# Recognizing a strand edge and its neighbouring helix on a GTP pyrophosphokinase

The edge of a β-strand offers backbone groups that need precisely placed hydrogen-bond partners, while the side chains around it call for nonpolar cover or complementary charge. An antibody must meet these demands together at this site on a GTP pyrophosphokinase from Eubacteriales, whose sequence here may be a single domain. All structures and binding effects below are inferred by computation, not observed.

Target: MEVSWSSAGKGKFEAEIQIKAIDRRGIVNEITHIVAMDKLSLNGINARKGKDSIVSINLLVEVNDTEELKILMKKLKAIPGVESIYRMTN

Starting Fv: VH: EVQLVQSGAEVKKPGSSVKVSCKASGYTSPRYDMHWVRQAPGQGLEWIGYINIDDGNTKYAQKFQGRVTLTSDKSTSTAYMELSSLRSEDTAVYYCARQRFPLIENMVWGQGTTVTVSS VL: DIQMTQSPSSLSASVGDRVTITCRASEHIVFFVSWYQQKPGKVPKLLIYNGDKLKEGVPSRFSGSGSGTDFTLTISSLQPEDVATYYCQHFMFDVLTFGQGTRLEIK

Computed backbone of the complex, before any changes:
């Protein structure tokens, strides 16, 4: 098996995550803190306010594999006020 | 890759309305927002609002609420900004700027449309 | 609403000088500040995004830094073509918020 072809970024990919959460002070900061603690590159973030005090937050993160993505999503789901988390497909 | 082409300069009287168009090439994604930003002579950039071309959702800056209407024609990939009850302080260059939500670095700007409001 | 306040409003500097422009947010913001350059008669051009990331094709003499409420654009060695107005910009909740601008001139 030849491993000399893709030494940079092999397996690394950009994933988009959507979080539905209660709109409260500090929710975006807690999300970005967790991404930073996992040493992941955050390529984009924004939020749109919805009905019933729910905010929809979209993240673009670089991850090395799907296991890393799953770990991140589990940590984000555990944030108080997060109601759902979903990986977006392009 | 993407280009935004805006309609030509307008000269308007106080109390009238203006409608500026912004045509995008290759714009078909529901996650692109068309923002509108203006710049009065010698002044800074001022955000007006956005429209998503595909679903028609809008958001307006509070300053412009009630005077601005953003619309779109999906079939021609064209967004429109209409500003009513014009005053001399509305004299500015009006820009459209396209953004793929939630990215910032992919913002594409139109060439600008000069609107002059004078009596 | 978050307000972005730039300082100074204008400055003059010599070619080769290190130039620093600051932008202060009215409340603590996560990290999402961008910097634009606008030359006379031209559309705004993105230089720096997400606080410190250099847009492709932008000279490396431009850099961004800061967090919380205080953000900085630095030009390490001013060049004649850097005469422009510079804007900081925050984007969150579908709102673009611009600083009032800093006009940079060459002595």
């Amino acid at each position: 098996m030849e491993v000399s072809w893709s030494s940079a970024g092999k397996g690394k990919f950009e994933a988009e995550i959507q979080i539905k959460a209660i709109d409260r002070r500090g929710i975006v900061n807690e999300i970005t803190h967790i991404v930073a603690m996992d040493k992941l590159s955050l390529n984009g973030i924004n939020a749109r306010k919805g009905k019933d005090s729910i905010v929809s937050i979209n993240l673009l993160v670089e991850v090395n594999d799907t296991e890393e993505l799953k770990i991140l999503m589990k940590k984000l789901k555990a944030i108080p006020g997060v109601e759902s988390i979903y990986r977006m497909t392009n | 890759e993407v280009q935004l082409v805006q309609s030509g300069a307008e000269v308007k009287k106080p109390g009238s309305s203006v409608k500026v168009s912004c045509k995008a090439s290759g714009y078909t994604s529901p996650r692109y927002d068309m923002h509108w930003v203006r710049q009065a002579p010698g002044q800074g950039l001022e955000w007006i609002g956005y429209i998503n071309i595909d679903d028609g959702n809008t958001k307006y800056a509070q300053k412009f609420q009630g005077r601005v209407t953003l619309t779109s024609d999906k079939s021609t990939s064209t967004a429109y900004m209409e500003l009513s009850s014009l005053r001399s302080e509305d004299t500015a260059v009006y820009y459209c700027a396209r953004q793929r939500f939630p990215l910032i670095e992919n913002m594409v700007w139109g060439q600008g449309t000069t609107v002059t409001v004078s009596s | 609403d978050i307000q972005m306040t730039q300082s100074p409003s204008s400055l003059s500097a010599s070619v080769g000088d290190r130039v620093t422009i600051t932008c202060r947010a009215s409340e603590h913001i996560v990290f999402f500040v961008s910097w634009y350059q606008q030359k006379p008669g031209k559309v705004p051009k993105l230089l720096i995004y997400n606080g410190d990331k250099l847009k492709e094709g932008v000279p490396s003499r431009f850099s961004g830094s800061g967090s919380g409420t205080d953000f900085t654009l630095t030009i390490s060695s001013l060049q004649p073509e850097d005469v422009a107005t510079y804007y900081c910009q925050h984007f969150m909740f579908d709102v673009l918020t611009f600083g009032q601008g800093t006009r940079l001139e060459i002595k």

Numbering is sequential along each chain. At the outset, VH R31 and R100 form salt bridges with target E16, and VH D33 and VL D94 with target R48. Both CDR3 loops meet the target strand around N46, while CDR-L1 reaches the helix at target N29 and T32. Each variant is compared with the reference, the best design so far.

## VL F to P at position 31 and F to Y at position 93

The P31/Y93 variant is predicted to bind better and becomes the reference. In CDR-L1, proline gives up the phenylalanine's packing against target T32, L42 and I45. In CDR-L3, tyrosine loses a hydrogen bond to target N46, but keeps the backbone pairing with A47 and extends its packing to V28. VL M92 also gains target I45. Closer CDR-L3 packing may outweigh the losses, though neither mutation is tested alone.

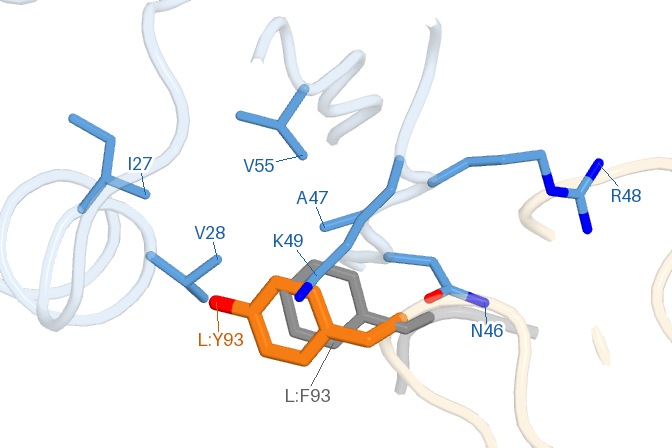
VL F to Y at position 93 near target V28, A47 and K49, with the old side chain gray, the new one orange and target residues blue. Here and below, any dashes link polar atoms that lie close in one sampled model; the description keeps to bonds found in a majority of the models.

## VH R to S at position 31 and F to L at position 101; VL M to Y at position 92

The computed consequence of S31, L101 and Y92 is a large loss of binding. No reliable complex emerges, so only the former contacts can be read. Serine cannot reproduce the salt bridge to target E16, leucine lacks the flat ring that lay against target N46, R48 and N58, and tyrosine replaces a flexible methionine beside target I45. Any of these could be responsible.

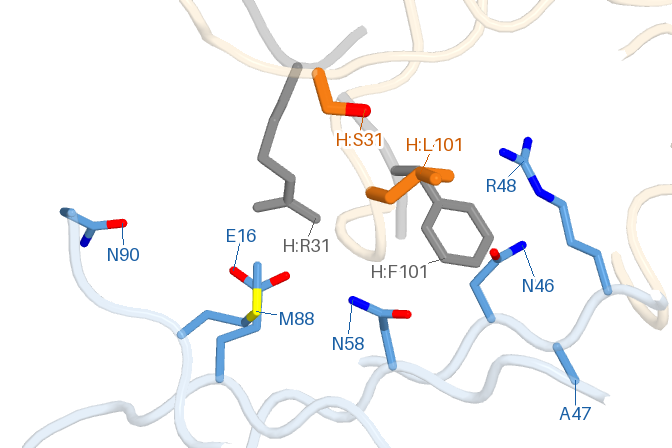
VH F to L at position 101 and R to S at position 31, with target E16, N46, R48 and N58.

## VL F to V at position 91, Y to S at position 93 and D to R at position 94

Introducing V91, S93 and R94 greatly hurts predicted binding and leaves the docking uncertain. CDR-L3 loses the rings that touched target N46 and covered target V28, A47 and K49. It also puts a long, positive side chain where aspartate paired with target R48. Lost packing, crowding and repulsion are all plausible causes.

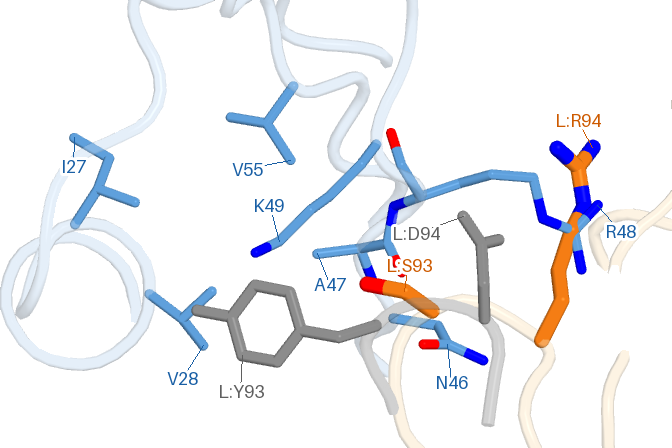
VL Y to S at position 93 and D to R at position 94, laid onto the earlier pose near target A47, R48 and K49.

## VH F to Y at position 101; VL F to N at position 32 and D to Y at position 94

Think of Y101, N32 and Y94 as a steep downgrade to modelled binding, again with no dependable pose. VH Y101 adds only a hydroxyl. VL N32, however, is polar where phenylalanine covered target L42, G44 and I45, and VL Y94 puts a bulky ring in place of the partner of target R48. The VL mutations are chemically more drastic, but their effects cannot be separated.

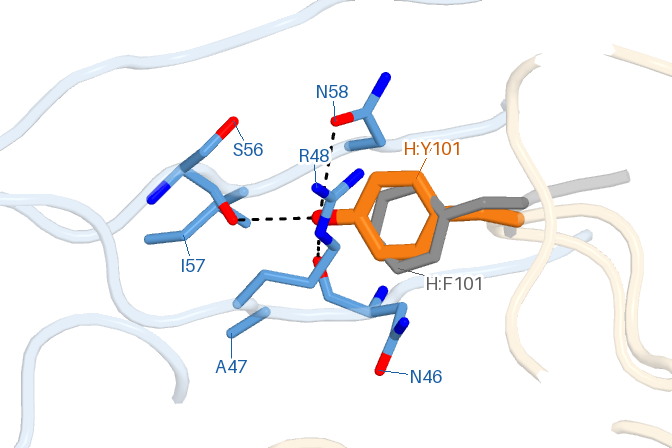
VH F to Y at position 101, beside target N46, R48 and N58.

## VL F to I at position 32 and M to L at position 92

The I32/L92 variant probably binds about equally, by prediction, and the reference stays. Isoleucine keeps target I45 but no longer reaches L42 or G44. Leucine keeps target N46 and A47 while releasing I45. This patch appears to tolerate somewhat less nonpolar cover.

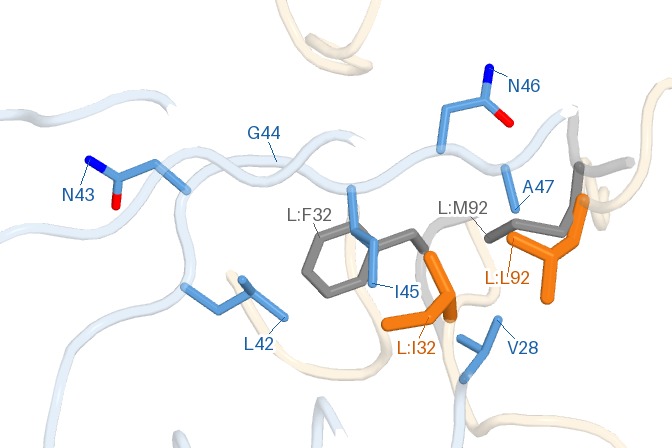
VL M to L at position 92 and F to I at position 32, around target L42, I45, N46 and A47.

## VH I to L at position 53 and I to T at position 104; VL F to V at position 32

For L53, T104 and V32, the computed result is a gain in binding, and this variant becomes the reference. Neither VH position touches the target steadily before or after, and valine only grazes target I45. The new contacts lie elsewhere: VH F101 reaches target A47, and VL K53 in CDR-L2 hydrogen-bonds to target S41 and rests against N43. The smaller side chains may let neighbouring loops settle closer.

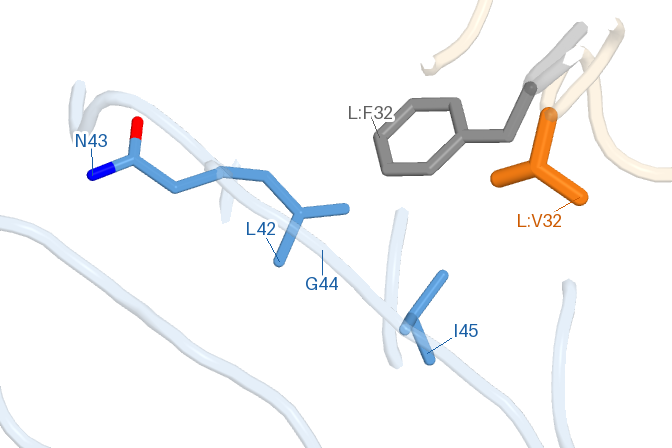
VL F to V at position 32, facing target L42, G44 and I45.

## VL G to A at position 51 and M to L at position 92

The A51/L92 pair neither helps nor hurts predicted binding and is not retained. VL position 51 stays clear of the target. Leucine holds target V28 and N46 but drops I45 and A47, and VL K53 loses its bond to target S41. Leucine again seems an adequate substitute for methionine, despite its shorter reach.

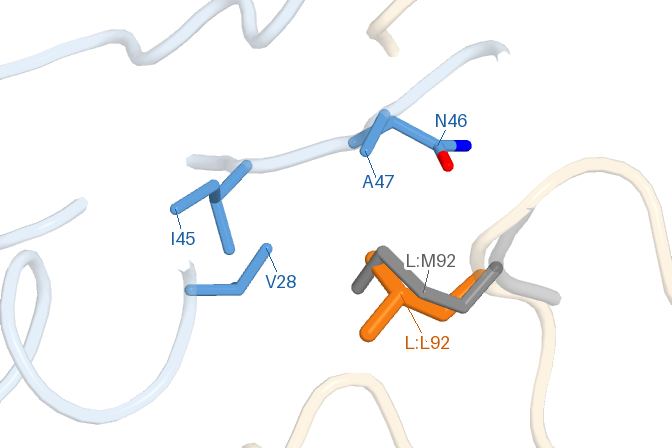
VL M to L at position 92, among target V28, I45, N46 and A47.

## VH N to D at position 52; VL K to N at position 53

The D52/N53 pair is a downgrade to expected binding. In CDR-H2, aspartate turns a glancing contact with target R48 into a salt bridge. The shorter asparagine in VL, however, loses the lysine's contacts with target S41 and N43, and VH R100 and F101 release target N90 and A47, respectively. An exposed salt bridge competes with water and may not repay such losses.

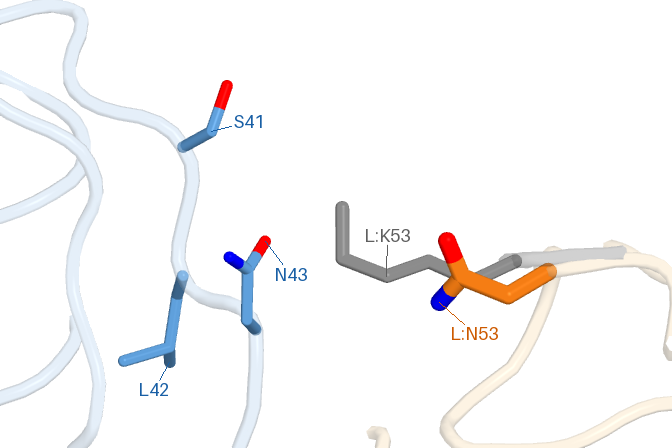
VL K to N at position 53, opposite target S41, L42 and N43.

## VH R to G at position 31; VL V to I at position 30 and D to L at position 94

The G31/I30/L94 variant is predicted to bind far worse, with no trustworthy placement on the target. It removes the VH salt bridge to target E16 and the VL bridge to target R48, where leucine adds nonpolar bulk. Isoleucine also enlarges a side chain already against target V28, N29 and T32. The individual costs remain unknown.

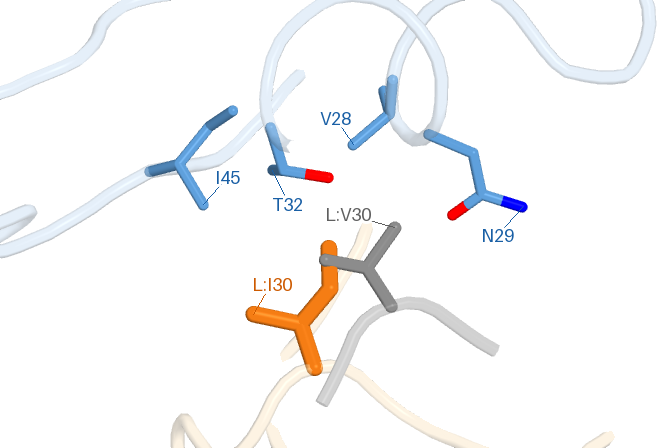
VL V to I at position 30, near target V28, N29 and T32.

## VH F to Y at position 101; VL Y to W at position 93

With Y101 and W93, the calculation shows essentially no difference in binding, so the reference stands. Tyrosine adds a hydrogen bond to the backbone of target N46 but loses A47. Tryptophan reproduces the old packing on target V28, A47, K49 and V55, along with the backbone pairing. Both positions seem to accept another aromatic ring without profiting from it.

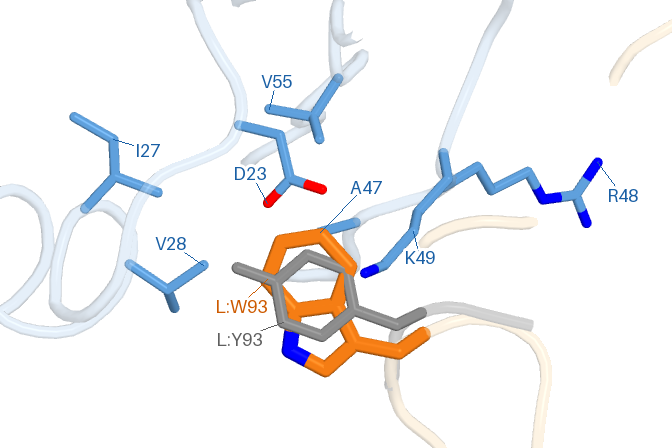
VL Y to W at position 93, beside target V28, A47, K49 and V55.

## VH F to L at position 101; VL V to K at position 30 and V to F at position 32

Combining L101, K30 and F32 severely hurts modelled binding. Leucine retains only target N46, abandoning A47, R48 and N58. Lysine loses target V28, and VL M92 slips off target N46 and A47. Restored phenylalanine packing on target L42 and I45 does not compensate. Both variants carrying VH L101 fare badly, suggesting that the ring matters, although other mutations accompany it each time.

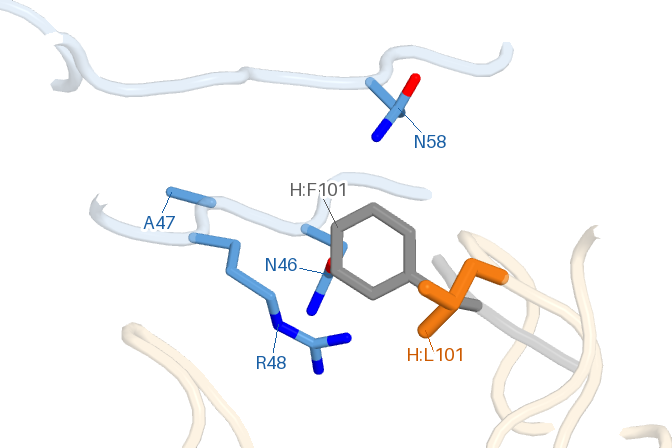
VH F to L at position 101, near target N46, A47, R48 and N58.

## VH N to L at position 106 and M to K at position 107

Think of L106 and K107 as a major upgrade to predicted binding, and the new reference. Neither CDR-H3 position has a steady target contact before or after. Nearby, VH P102 trades packing on target N46 for a backbone hydrogen bond to it and gains target E16, while VH T104 comes to rest on target N46. The base of the loop may be repositioning its tip, but the contacts alone do not explain so large a gain.

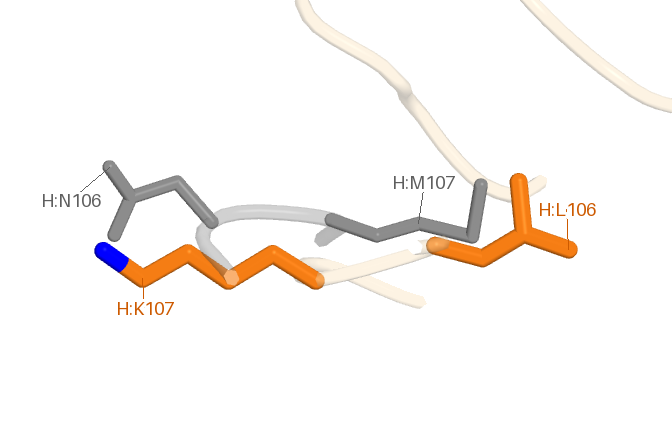
VH N to L at position 106 and M to K at position 107, with the old binder laid onto the new pose and no target residue close enough to draw.

## VH L to Y at position 103; VL V to G at position 30 and D to G at position 94

The Y103/G30/G94 variant is expected to bind better and is carried forward. Tyrosine keeps target L60, and its backbone bonds to target N46 as VH P102 gives up that role. The glycines surrender most of their predecessors' contacts, including the salt bridge to target R48, which is therefore dispensable here. Meanwhile VL H28 bonds to target N29, VL P31 meets target T32, and VL K53 bonds to the backbone of target L42. Removing side chains may allow a closer approach.

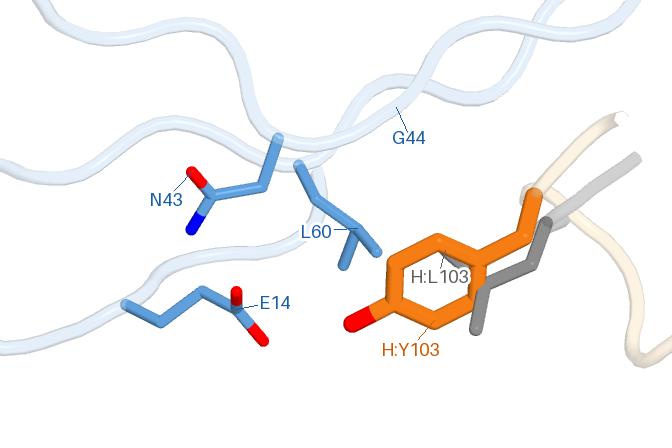
VH L to Y at position 103, near target E14, N43 and L60.

## VH P to R at position 102; VL G to V at position 30

The computed consequence of R102 and V30 is a heavy loss of binding. Arginine gains a salt bridge with target E16 and backbone pairing with I45, and valine regains helix packing. Yet arginine lets go of target N58, VH F101 and T104 stop packing on target N46, and VL H28 loses its backbone bond to target N29. Proline may hold CDR-H3 in a shape worth more than the added bonds.

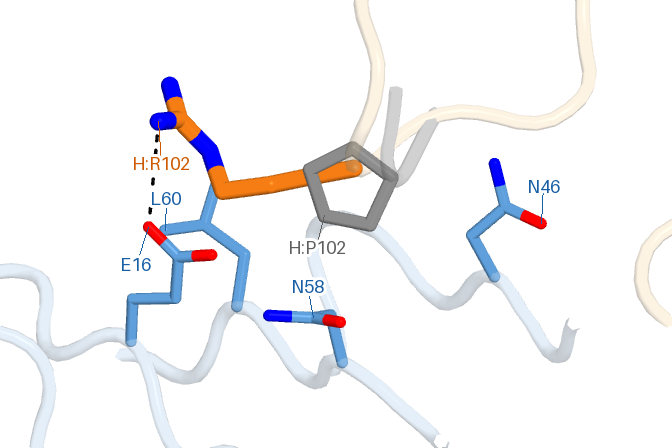
VH P to R at position 102, among target E16, N46, N58 and L60.

## VH P to T at position 30 and Y to R at position 103; VL M to F at position 92

Together, T30, R103 and F92 greatly hurt predicted binding. Threonine loses only a faint contact with target R48. Arginine preserves the contacts with target N46 and L60 and adds a salt bridge to E14. Phenylalanine, however, keeps only target V28, leaving I45, N46 and A47. A rigid ring may fit poorly in the methionine's space, consistent with the earlier Y92 variant, though neither is isolated.

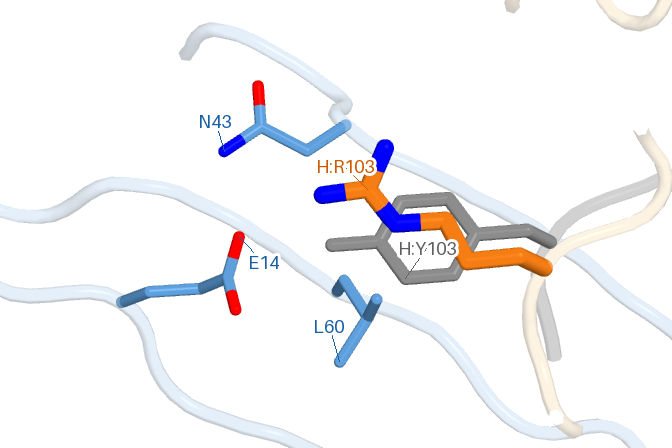
VH Y to R at position 103, beside target E14, N43 and L60.

## VH F to Y at position 101; VL F to S at position 91

The Y101/S91 pair counts as a downgrade to modelled binding. Tyrosine keeps the ring's packing, adds target A47 and bonds to the backbone of target N46. Serine barely reaches target N46, like the phenylalanine before it, but VL K53 loses its bond to target L42. Since Y101 appeared in a neutral variant, suspicion falls on S91, perhaps through weaker internal support for the loops.

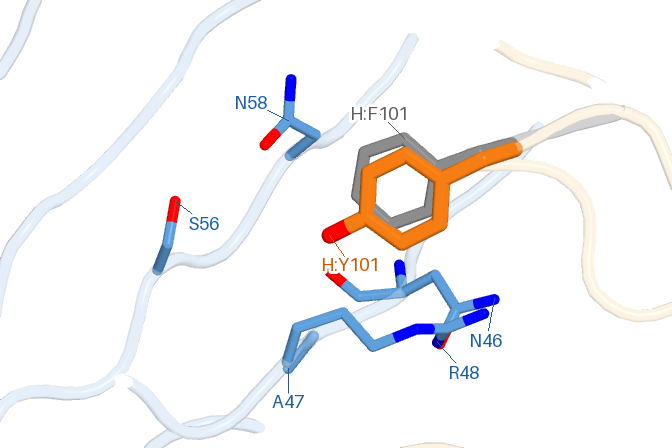
VH F to Y at position 101, alongside target N46, A47, R48 and N58.

## What the target asks of a binder

The best design carries VH L53, Y103, T104, L106 and K107 with VL G30, P31, V32, Y93 and G94. It is predicted to bind far better than the start, in a confidently modelled complex.

Final Fv: VH: EVQLVQSGAEVKKPGSSVKVSCKASGYTSPRYDMHWVRQAPGQGLEWIGYINLDDGNTKYAQKFQGRVTLTSDKSTSTAYMELSSLRSEDTAVYYCARQRFPYTELKVWGQGTTVTVSS VL: DIQMTQSPSSLSASVGDRVTITCRASEHIGPVVSWYQQKPGKVPKLLIYNGDKLKEGVPSRFSGSGSGTDFTLTISSLQPEDVATYYCQHFMYGVLTFGQGTRLEIK

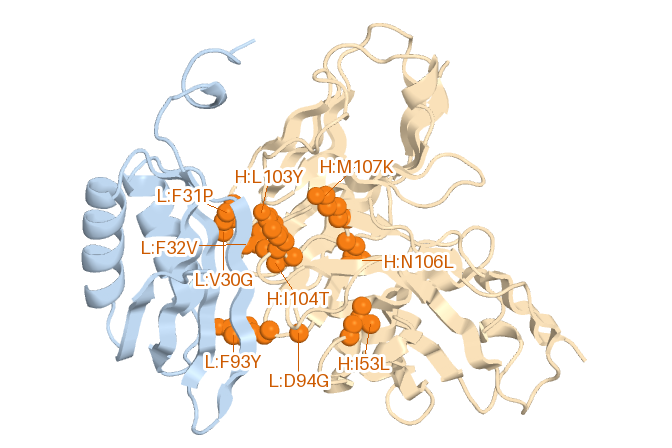
The final complex, with the target pale blue, the binder pale orange and side chains that differ from the start as orange spheres.

The predictions favor meeting the target strand with backbone hydrogen bonds, from VH Y103 to target N46 and from VL Y93 to target A47, surrounded by close packing. That means aromatic rings at VH 101 and VL 93, proline at VH 102 against target E16, N58 and L60, and methionine or leucine at VL 92. At the margins, they favor keeping VH R31 opposite target E16 and VL K53 beside target L42, while VL E27 and H28 engage target R25 and N29.

Small residues at VL 30, 32 and 94 and the L106/K107 pair at the base of CDR-H3 accompany predicted gains, although none is tested singly. The models argue against losing the ring at VH 101 or VL 91, placing a ring at VL 92 or bulk at VL 94, and accepting new salt bridges at the expense of existing fit.